Researcher: A tryptophan on a loop between two strands marks this site on the target, a Peptidase M56 domain-containing protein from Polaromonas.

The target sequence is: MIISTKLIPRGFSAFCLWPFIFVRPEFRSDTALIEHELVHYREQAWITPVWVILYLVSRKFRLAAEVRAYTRQIEVGGVTREQAAHALMSYRLGISYGKAMQELA

The starting minibinder is: ESLFARRVREFLEARRGSPIAIPAAILAASLAYWLKRNGLISREEFRSTIDLVIETLKEEGAEPEIIRGVQSL

Here is the predicted structure of the unmutated complex.
Amino acid sequence: MIISTKLIPRGFSAFCLWPFIFVRPEFRSDTALIEHELVHYREQAWITPVWVILYLVSRKFRLAAEVRAYTRQIEVGGVTREQAAHALMSYRLGISYGKAMQELA
Amino acid sequence: ESLFARRVREFLEARRGSPIAIPAAILAASLAYWLKRNGLISREEFRSTIDLVIETLKEEGAEPEIIRGVQSL
């Protein structure tokens, strides 16, 4: 279920907490962003409480989760690999831009 | 009131009026829905909990779209 809301952390356009996808109103028609969030949605549906905890406390899990989601967003033409690598710098992952580019290869 | 619904009530009451009250209610709804889908709480426990979450969201002044989203569960 997609919910348009301003209740989104500054610097992010959307987030997913199954069964909801929250998106800033100005991005509600961005289909590539919605595809990104749908990757999280499908993963969360099986083990929502565990997924959320792991995402919050494990940098490795968070990196892998965001790489899977950005890979889909790149596939549908919403962002370039370089744009996605720059975006990954905002996730507190402890990685360089070069490492982010390698993960999105 | 079931044990699950009581725990949710205590969780939400502890955060009443705080900056995290609305996020906390949304999290409770997400957890309740997942538990119901997996057969870990009854439909009655689920509905009772969702009604409590909706009441909390209204008291905290949540956006109508958020309230409608939870109502649709």

How do they meet?

Modeller: That tryptophan is the target's Trp18. The binder's second helix lies against it and nearby hydrophobic residues, while the binder's Glu63 and Glu65 reach the target's N-terminal stretch. Every structure and outcome here is predicted by computer, not measured. Each step mutates the parent sequence, meaning the best design so far.

Researcher: What does p.Glu10Arg/p.Arg37Val do?

Modeller: The modelled interface improves, and both mutations are kept. In the second helix, Val37 rests against the target's Trp18 as the arginine did, and a compact nonpolar group may suit that ring. Position 10, in the first helix, has no lasting contact either way, and the binder's Trp34 loses a hydrogen bond to the target's Trp46 backbone. The contacts leave the gain unexplained.

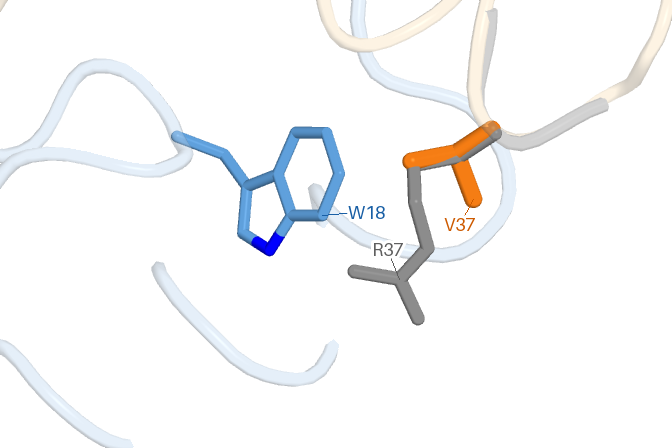
The p.Arg37Val mutation beside Trp18, with the old side chain gray, the new one orange and the target blue. In every panel, a dashed line is a polar contact in that particular model; a bond that most other predictions lack is treated as absent in the text.

Researcher: And p.Ser30Leu/p.Ile66Leu?

Modeller: The modelled interface deteriorates sharply, with no reliable placement of the binder. In the parent sequence, Ser30 touches the target's Leu17 and hydrogen-bonds to its Trp18 backbone, while Ile66, in the fourth helix, only grazes the target. Leucine at 30 adds bulk and removes the hydroxyl, a likely cause, though the mutations are not separated.

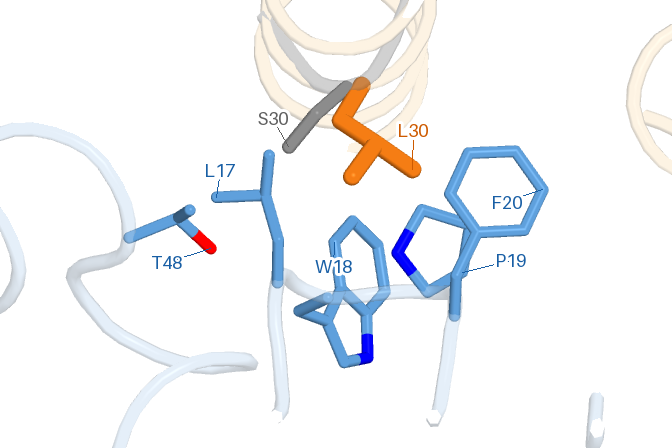
The p.Ser30Leu mutation, overlaid on the earlier pose, with target Leu17, Trp18 and Pro19.

Researcher: What about p.Ile26Thr/p.Leu27Phe/p.Ser30Asn/p.Trp34Met?

Modeller: There is a large deterioration, and the binder's position becomes uncertain. All of these sit in the second helix, where Ile26 meets the target's Phe22, Leu27 and Ser30 meet its Leu17, and Trp34 spans its Trp18 and Ala45 to Pro49. Losing the broad indole or the small serine could each be costly.

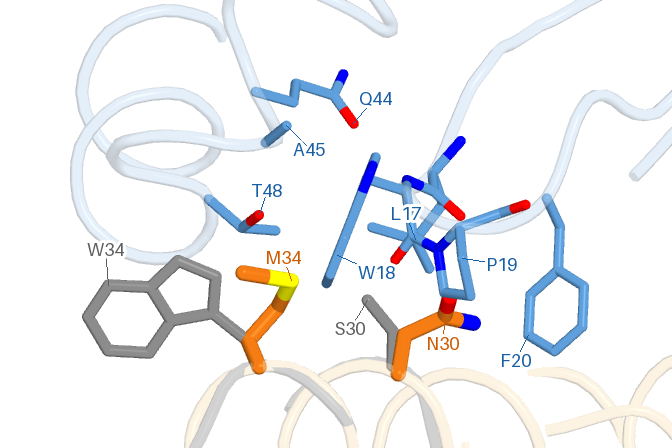
The p.Trp34Met/p.Ser30Asn mutations, overlaid on the earlier pose, near target Leu17, Trp18, Ala45 and Thr48.

Researcher: How does p.Pro23Met fare?

Modeller: It improves the modelled interface and joins the parent sequence. Proline, in the second helix, touches only the target's Leu7, whereas methionine also reaches Phe15. The longer side chain probably covers more hydrophobic surface. The binder's Glu65 also gains contact with the target's Ile3 and Ser4.

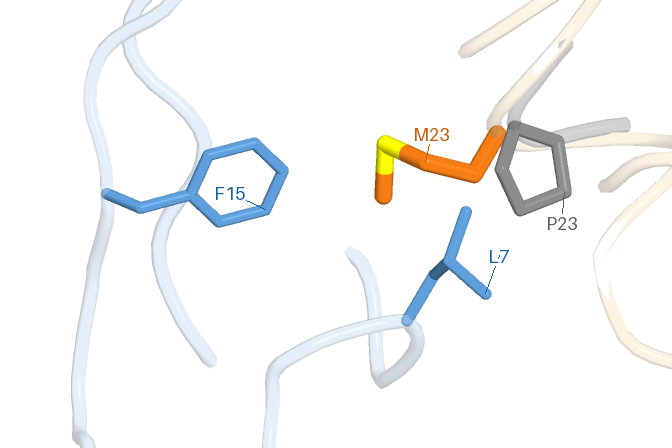
The p.Pro23Met mutation with target Leu7 and Phe15.

Researcher: What follows from p.Val70Phe?

Modeller: The modelled interface deteriorates badly. Valine, in the fourth helix, just brushes the target's Phe20, and phenylalanine presses against it. The binder's Glu63 gains contact with target Lys6, but Trp34 loses target Trp46 and Glu65 loses target Ile3. The larger ring may shift the binder's seating.

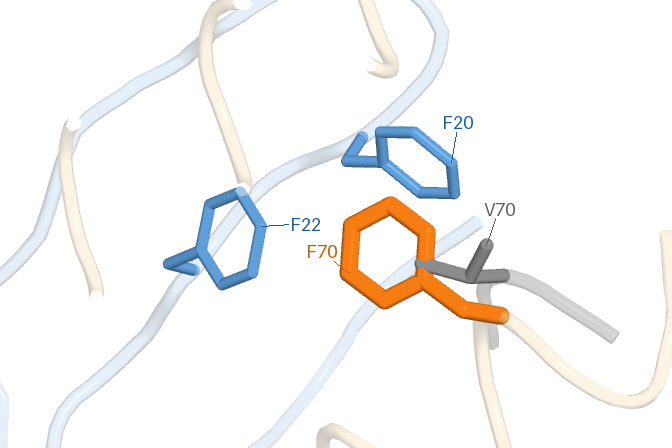
The p.Val70Phe mutation with target Phe20 and Phe22.

Researcher: And p.Ser30Gln/p.Ser72Thr?

Modeller: The deterioration is severe, and no dependable arrangement emerges. Ser72, in the fourth helix, hardly reaches the target's Met1, so suspicion falls on position 30. Glutamine is polar, but probably too long to reproduce serine's bond to the target's Trp18 backbone.

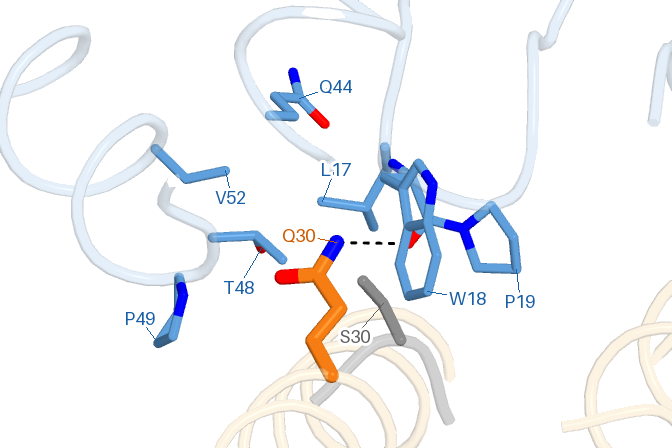
The p.Ser30Gln mutation among target Leu17, Trp18, Gln44 and Thr48.

Researcher: What happens with p.Tyr33Glu/p.Glu63Gln?

Modeller: The modelled interface deteriorates greatly. Glu33, in the second helix, still meets the target's Trp18 and Pro19, and Gln63, in a loop, keeps the hydrogen bond to target Thr5. The binder's Glu65 loses target Ser4. With so little altered, the cause is unclear, but a carboxylate may be a poor substitute for an aromatic face against those rings.

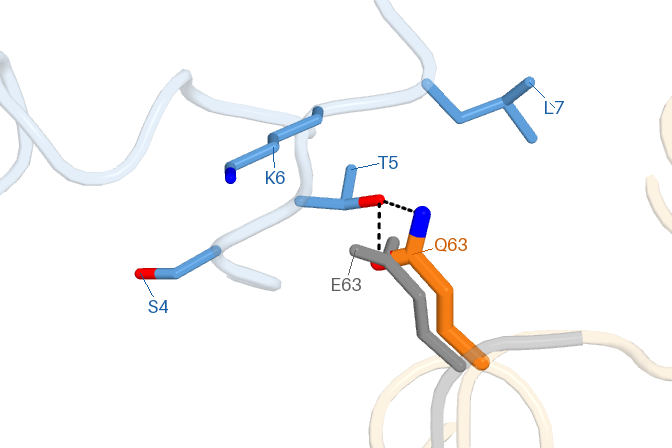
The p.Glu63Gln mutation alongside target Ser4, Thr5, Lys6 and Leu7.

Researcher: What about p.Asn38Gln/p.Leu40Arg?

Modeller: This step improves the modelled interface, so both carry forward. Neither position, in the second helix and the following loop, has a consistent target contact before or after. The binder's Trp34 loses target Trp46, and Glu65 loses target Ile3, so the contacts do not account for the improvement.

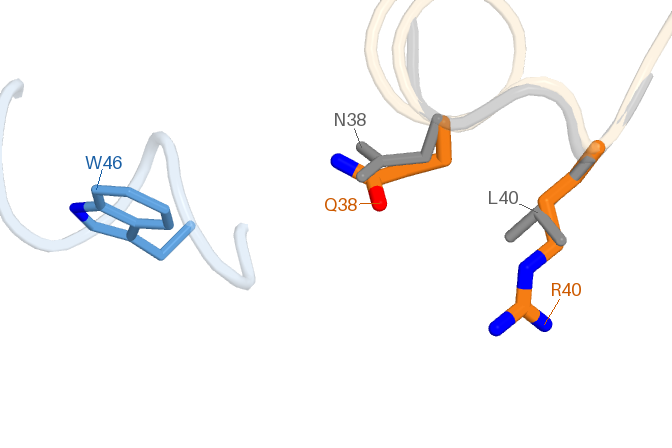
The p.Asn38Gln/p.Leu40Arg mutations with target Trp46.

Researcher: How does p.Leu27Ala/p.Trp34Asn/p.Val37Trp/p.Glu63Asn turn out?

Modeller: A steep deterioration leaves the binder without a trustworthy position. In the parent sequence, Leu27 meets target Leu17, Trp34 and Val37 meet target Trp18, and Glu63 bonds to target Thr5 and Lys6. Asparagine probably cannot cover the surface Trp34 does, though any of these mutations could contribute.

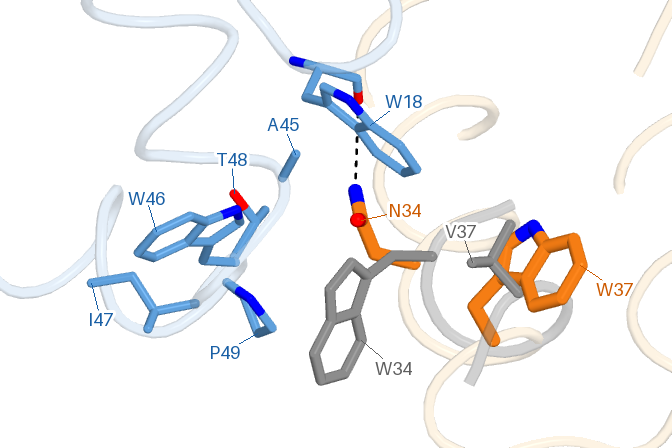
The p.Trp34Asn/p.Val37Trp mutations with target Trp18 and Ala45 through Pro49.

Researcher: And p.Tyr33Arg/p.Glu65Met?

Modeller: The modelled interface deteriorates markedly. Arg33 stays against the target's Trp18 and Pro19, while Met65, in the fourth helix, only skims the target Ser4 that glutamate rested on. Both charged replacements for Tyr33 fare poorly, suggesting that its ring matters, although neither comes alone.

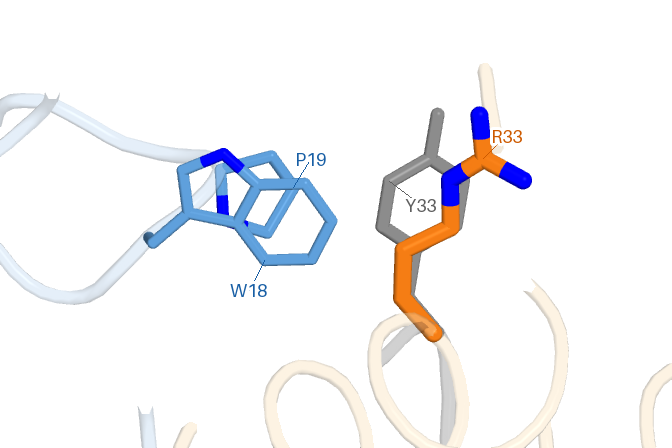
The p.Tyr33Arg mutation with target Trp18 and Pro19.

Researcher: What does p.Met23Pro do?

Modeller: With this reversal the modelled interface deteriorates, so methionine stays. Its contacts with the target's Leu7 and Phe15 disappear, and proline makes no stable ones here. That supports the value of reaching this hydrophobic patch.

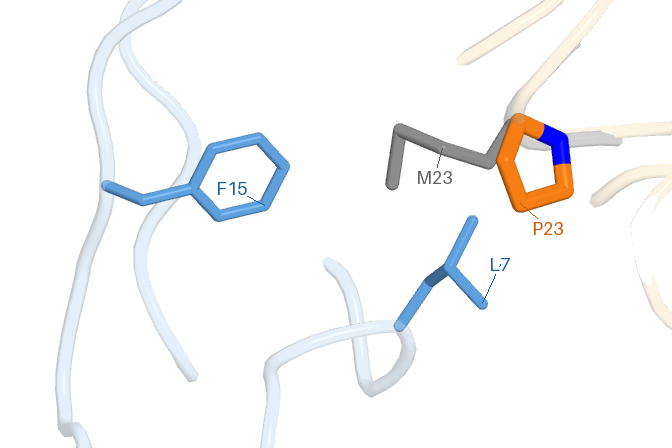
The p.Met23Pro mutation with target Leu7 and Phe15.

Researcher: What comes of p.Met23Tyr/p.Ile26Leu/p.Leu27Ala/p.Leu73Val?

Modeller: The modelled interface improves, and all four enter the parent sequence. Tyr23 adds the target's Pro9 to Leu7 and Phe15. Leu26 keeps target Phe22, the terminal Val73 keeps target Phe20, and Ala27 largely withdraws from target Leu17. The binder's Trp34 regains its contact and backbone hydrogen bond with target Trp46. Aromatic rings often stack well on proline, making Tyr23 a plausible but unproven contributor.

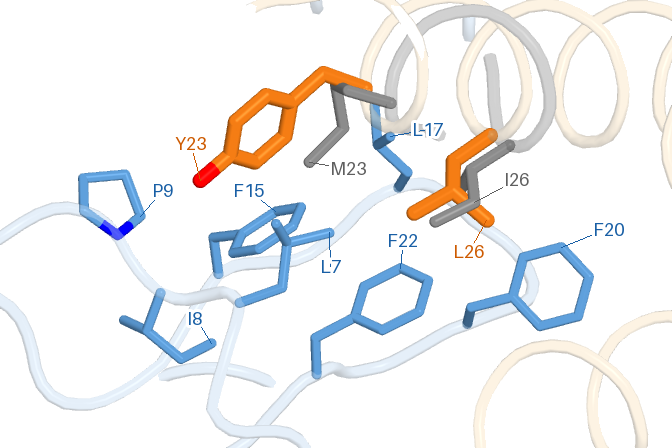
The p.Met23Tyr/p.Ile26Leu mutations among target Leu7, Pro9, Phe15 and Phe22.

Researcher: How about p.Ala29Leu?

Modeller: The result is a deterioration. Alanine, in the second helix, scarcely reaches the target's Phe20, and leucine lies against it. As at binder position 70, more bulk beside Phe20 adds contact without benefit, perhaps because space is tight.

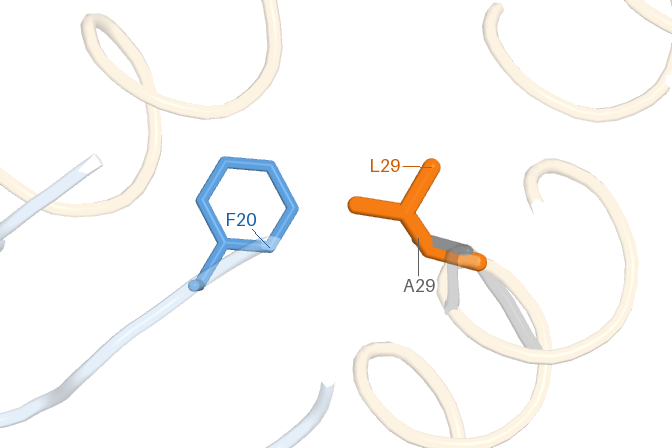
The p.Ala29Leu mutation with target Phe20.

Researcher: And p.Tyr23Leu/p.Leu26Ile?

Modeller: The modelled interface deteriorates. Leu23 retains the target's Phe15 but loses Leu7 and Pro9. Ile26 still meets target Phe22, and the binder's Ser72 picks up target Met1. Reduced coverage at position 23 seems the likelier cause.

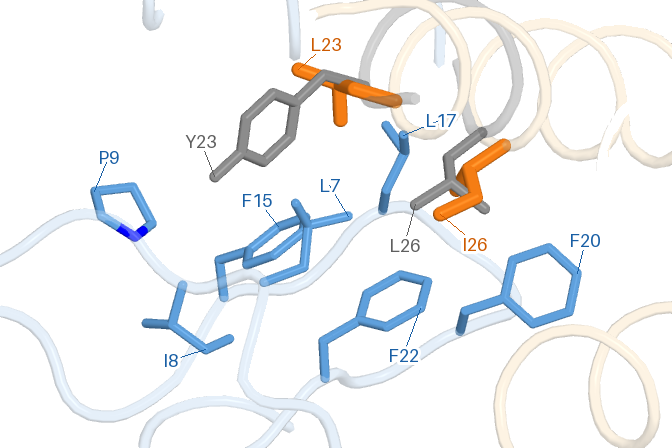
The p.Tyr23Leu/p.Leu26Ile mutations among target Leu7, Pro9, Phe15 and Phe22.

Researcher: What happens with p.Ser30Leu/p.Leu31Arg/p.Glu63Tyr/p.Glu65Tyr?

Modeller: The modelled interface deteriorates heavily, and the binder cannot be placed with confidence. The mutations remove the side chains bonding to the target's Trp18, Thr5 and Lys6, and put a charge where Leu31 meets target Pro49. Glu65 makes only glancing contact beforehand. The effects are entangled, but every step replacing Ser30 has lost a reliable pose.

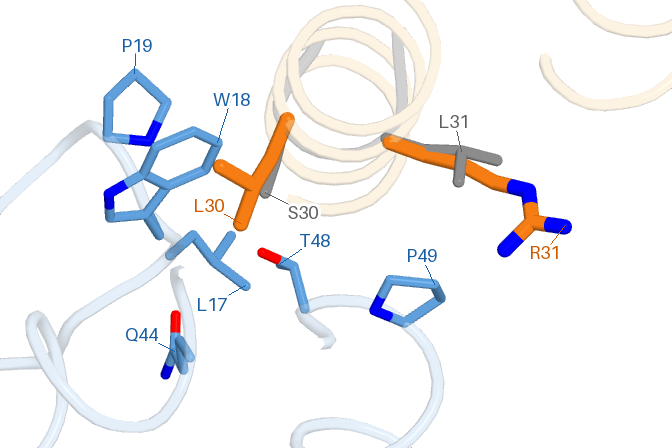
The p.Ser30Leu/p.Leu31Arg mutations, overlaid on the earlier pose, near target Leu17, Trp18 and Pro49.

Researcher: What about p.Tyr23Asn/p.Ala27Val/p.Glu65Ser/p.Ile66Val?

Modeller: A large deterioration leaves the parent sequence unchanged. Asn23 loses tyrosine's hydrophobic contacts, and Val27, like alanine, only brushes target Leu17. Val66 trades the target's Thr5 and Leu7 for Ile3, and Ser65 bonds to the target's Ser4 backbone. The binder's Trp34 loses its bond to target Ala45 and its contact with Trp46. The new hydrogen bond apparently cannot offset these losses.

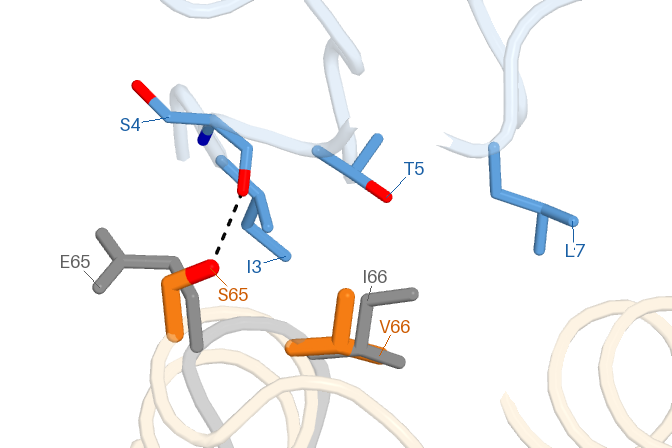
The p.Ile66Val/p.Glu65Ser mutations with target Ile3, Ser4, Thr5 and Leu7.

Researcher: Which design is best overall?

Modeller: The one carrying p.Glu10Arg/p.Pro23Tyr/p.Ile26Leu/p.Leu27Ala/p.Arg37Val/p.Asn38Gln/p.Leu40Arg/p.Leu73Val. Its modelled interface is confident and greatly improved over the start.

Its sequence is: ESLFARRVRRFLEARRGSPIAIYAALAAASLAYWLKVQGRISREEFRSTIDLVIETLKEEGAEPEIIRGVQSV

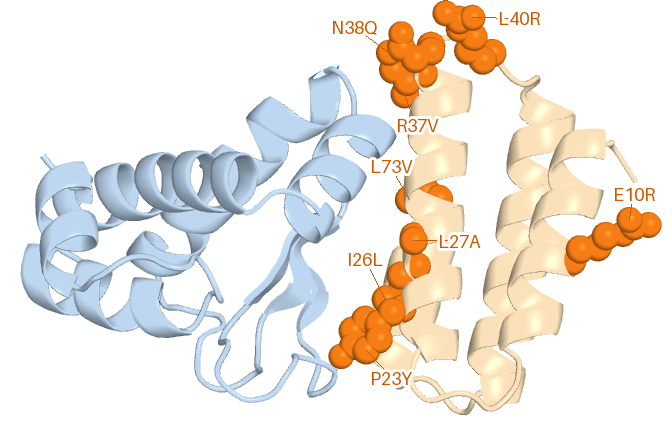
The final complex, with the target pale blue, the binder pale orange and side chains differing from the start as orange spheres.

Researcher: So what does this target want from a binder?

Modeller: The predictions favor a largely hydrophobic helix face with a small hydrogen-bonding residue, Ser30, at the target's Trp18 backbone. Around that tryptophan they favor aromatic Tyr33 and Trp34, with Val37 alongside. Trp34 also bonds to the target's Ala45 and Trp46 backbones, and joins Leu31 against target Pro49. Much of this is inferred from combined mutations.

Binder position 23 has the clearest evidence, favoring a large side chain that spans the target's Leu7 and Phe15, with tyrosine also reaching Pro9. Aliphatic Leu26, Ile66 and Val73 cover the target's Phe22, Leu7 and Phe20 respectively, while Glu63 supplies hydrogen bonds to target Thr5 and Lys6.

In the binder, the predictions argue against larger residues at 30, charge at 33, losing the indole at 34, short side chains at 23, and extra bulk at 29 or 70.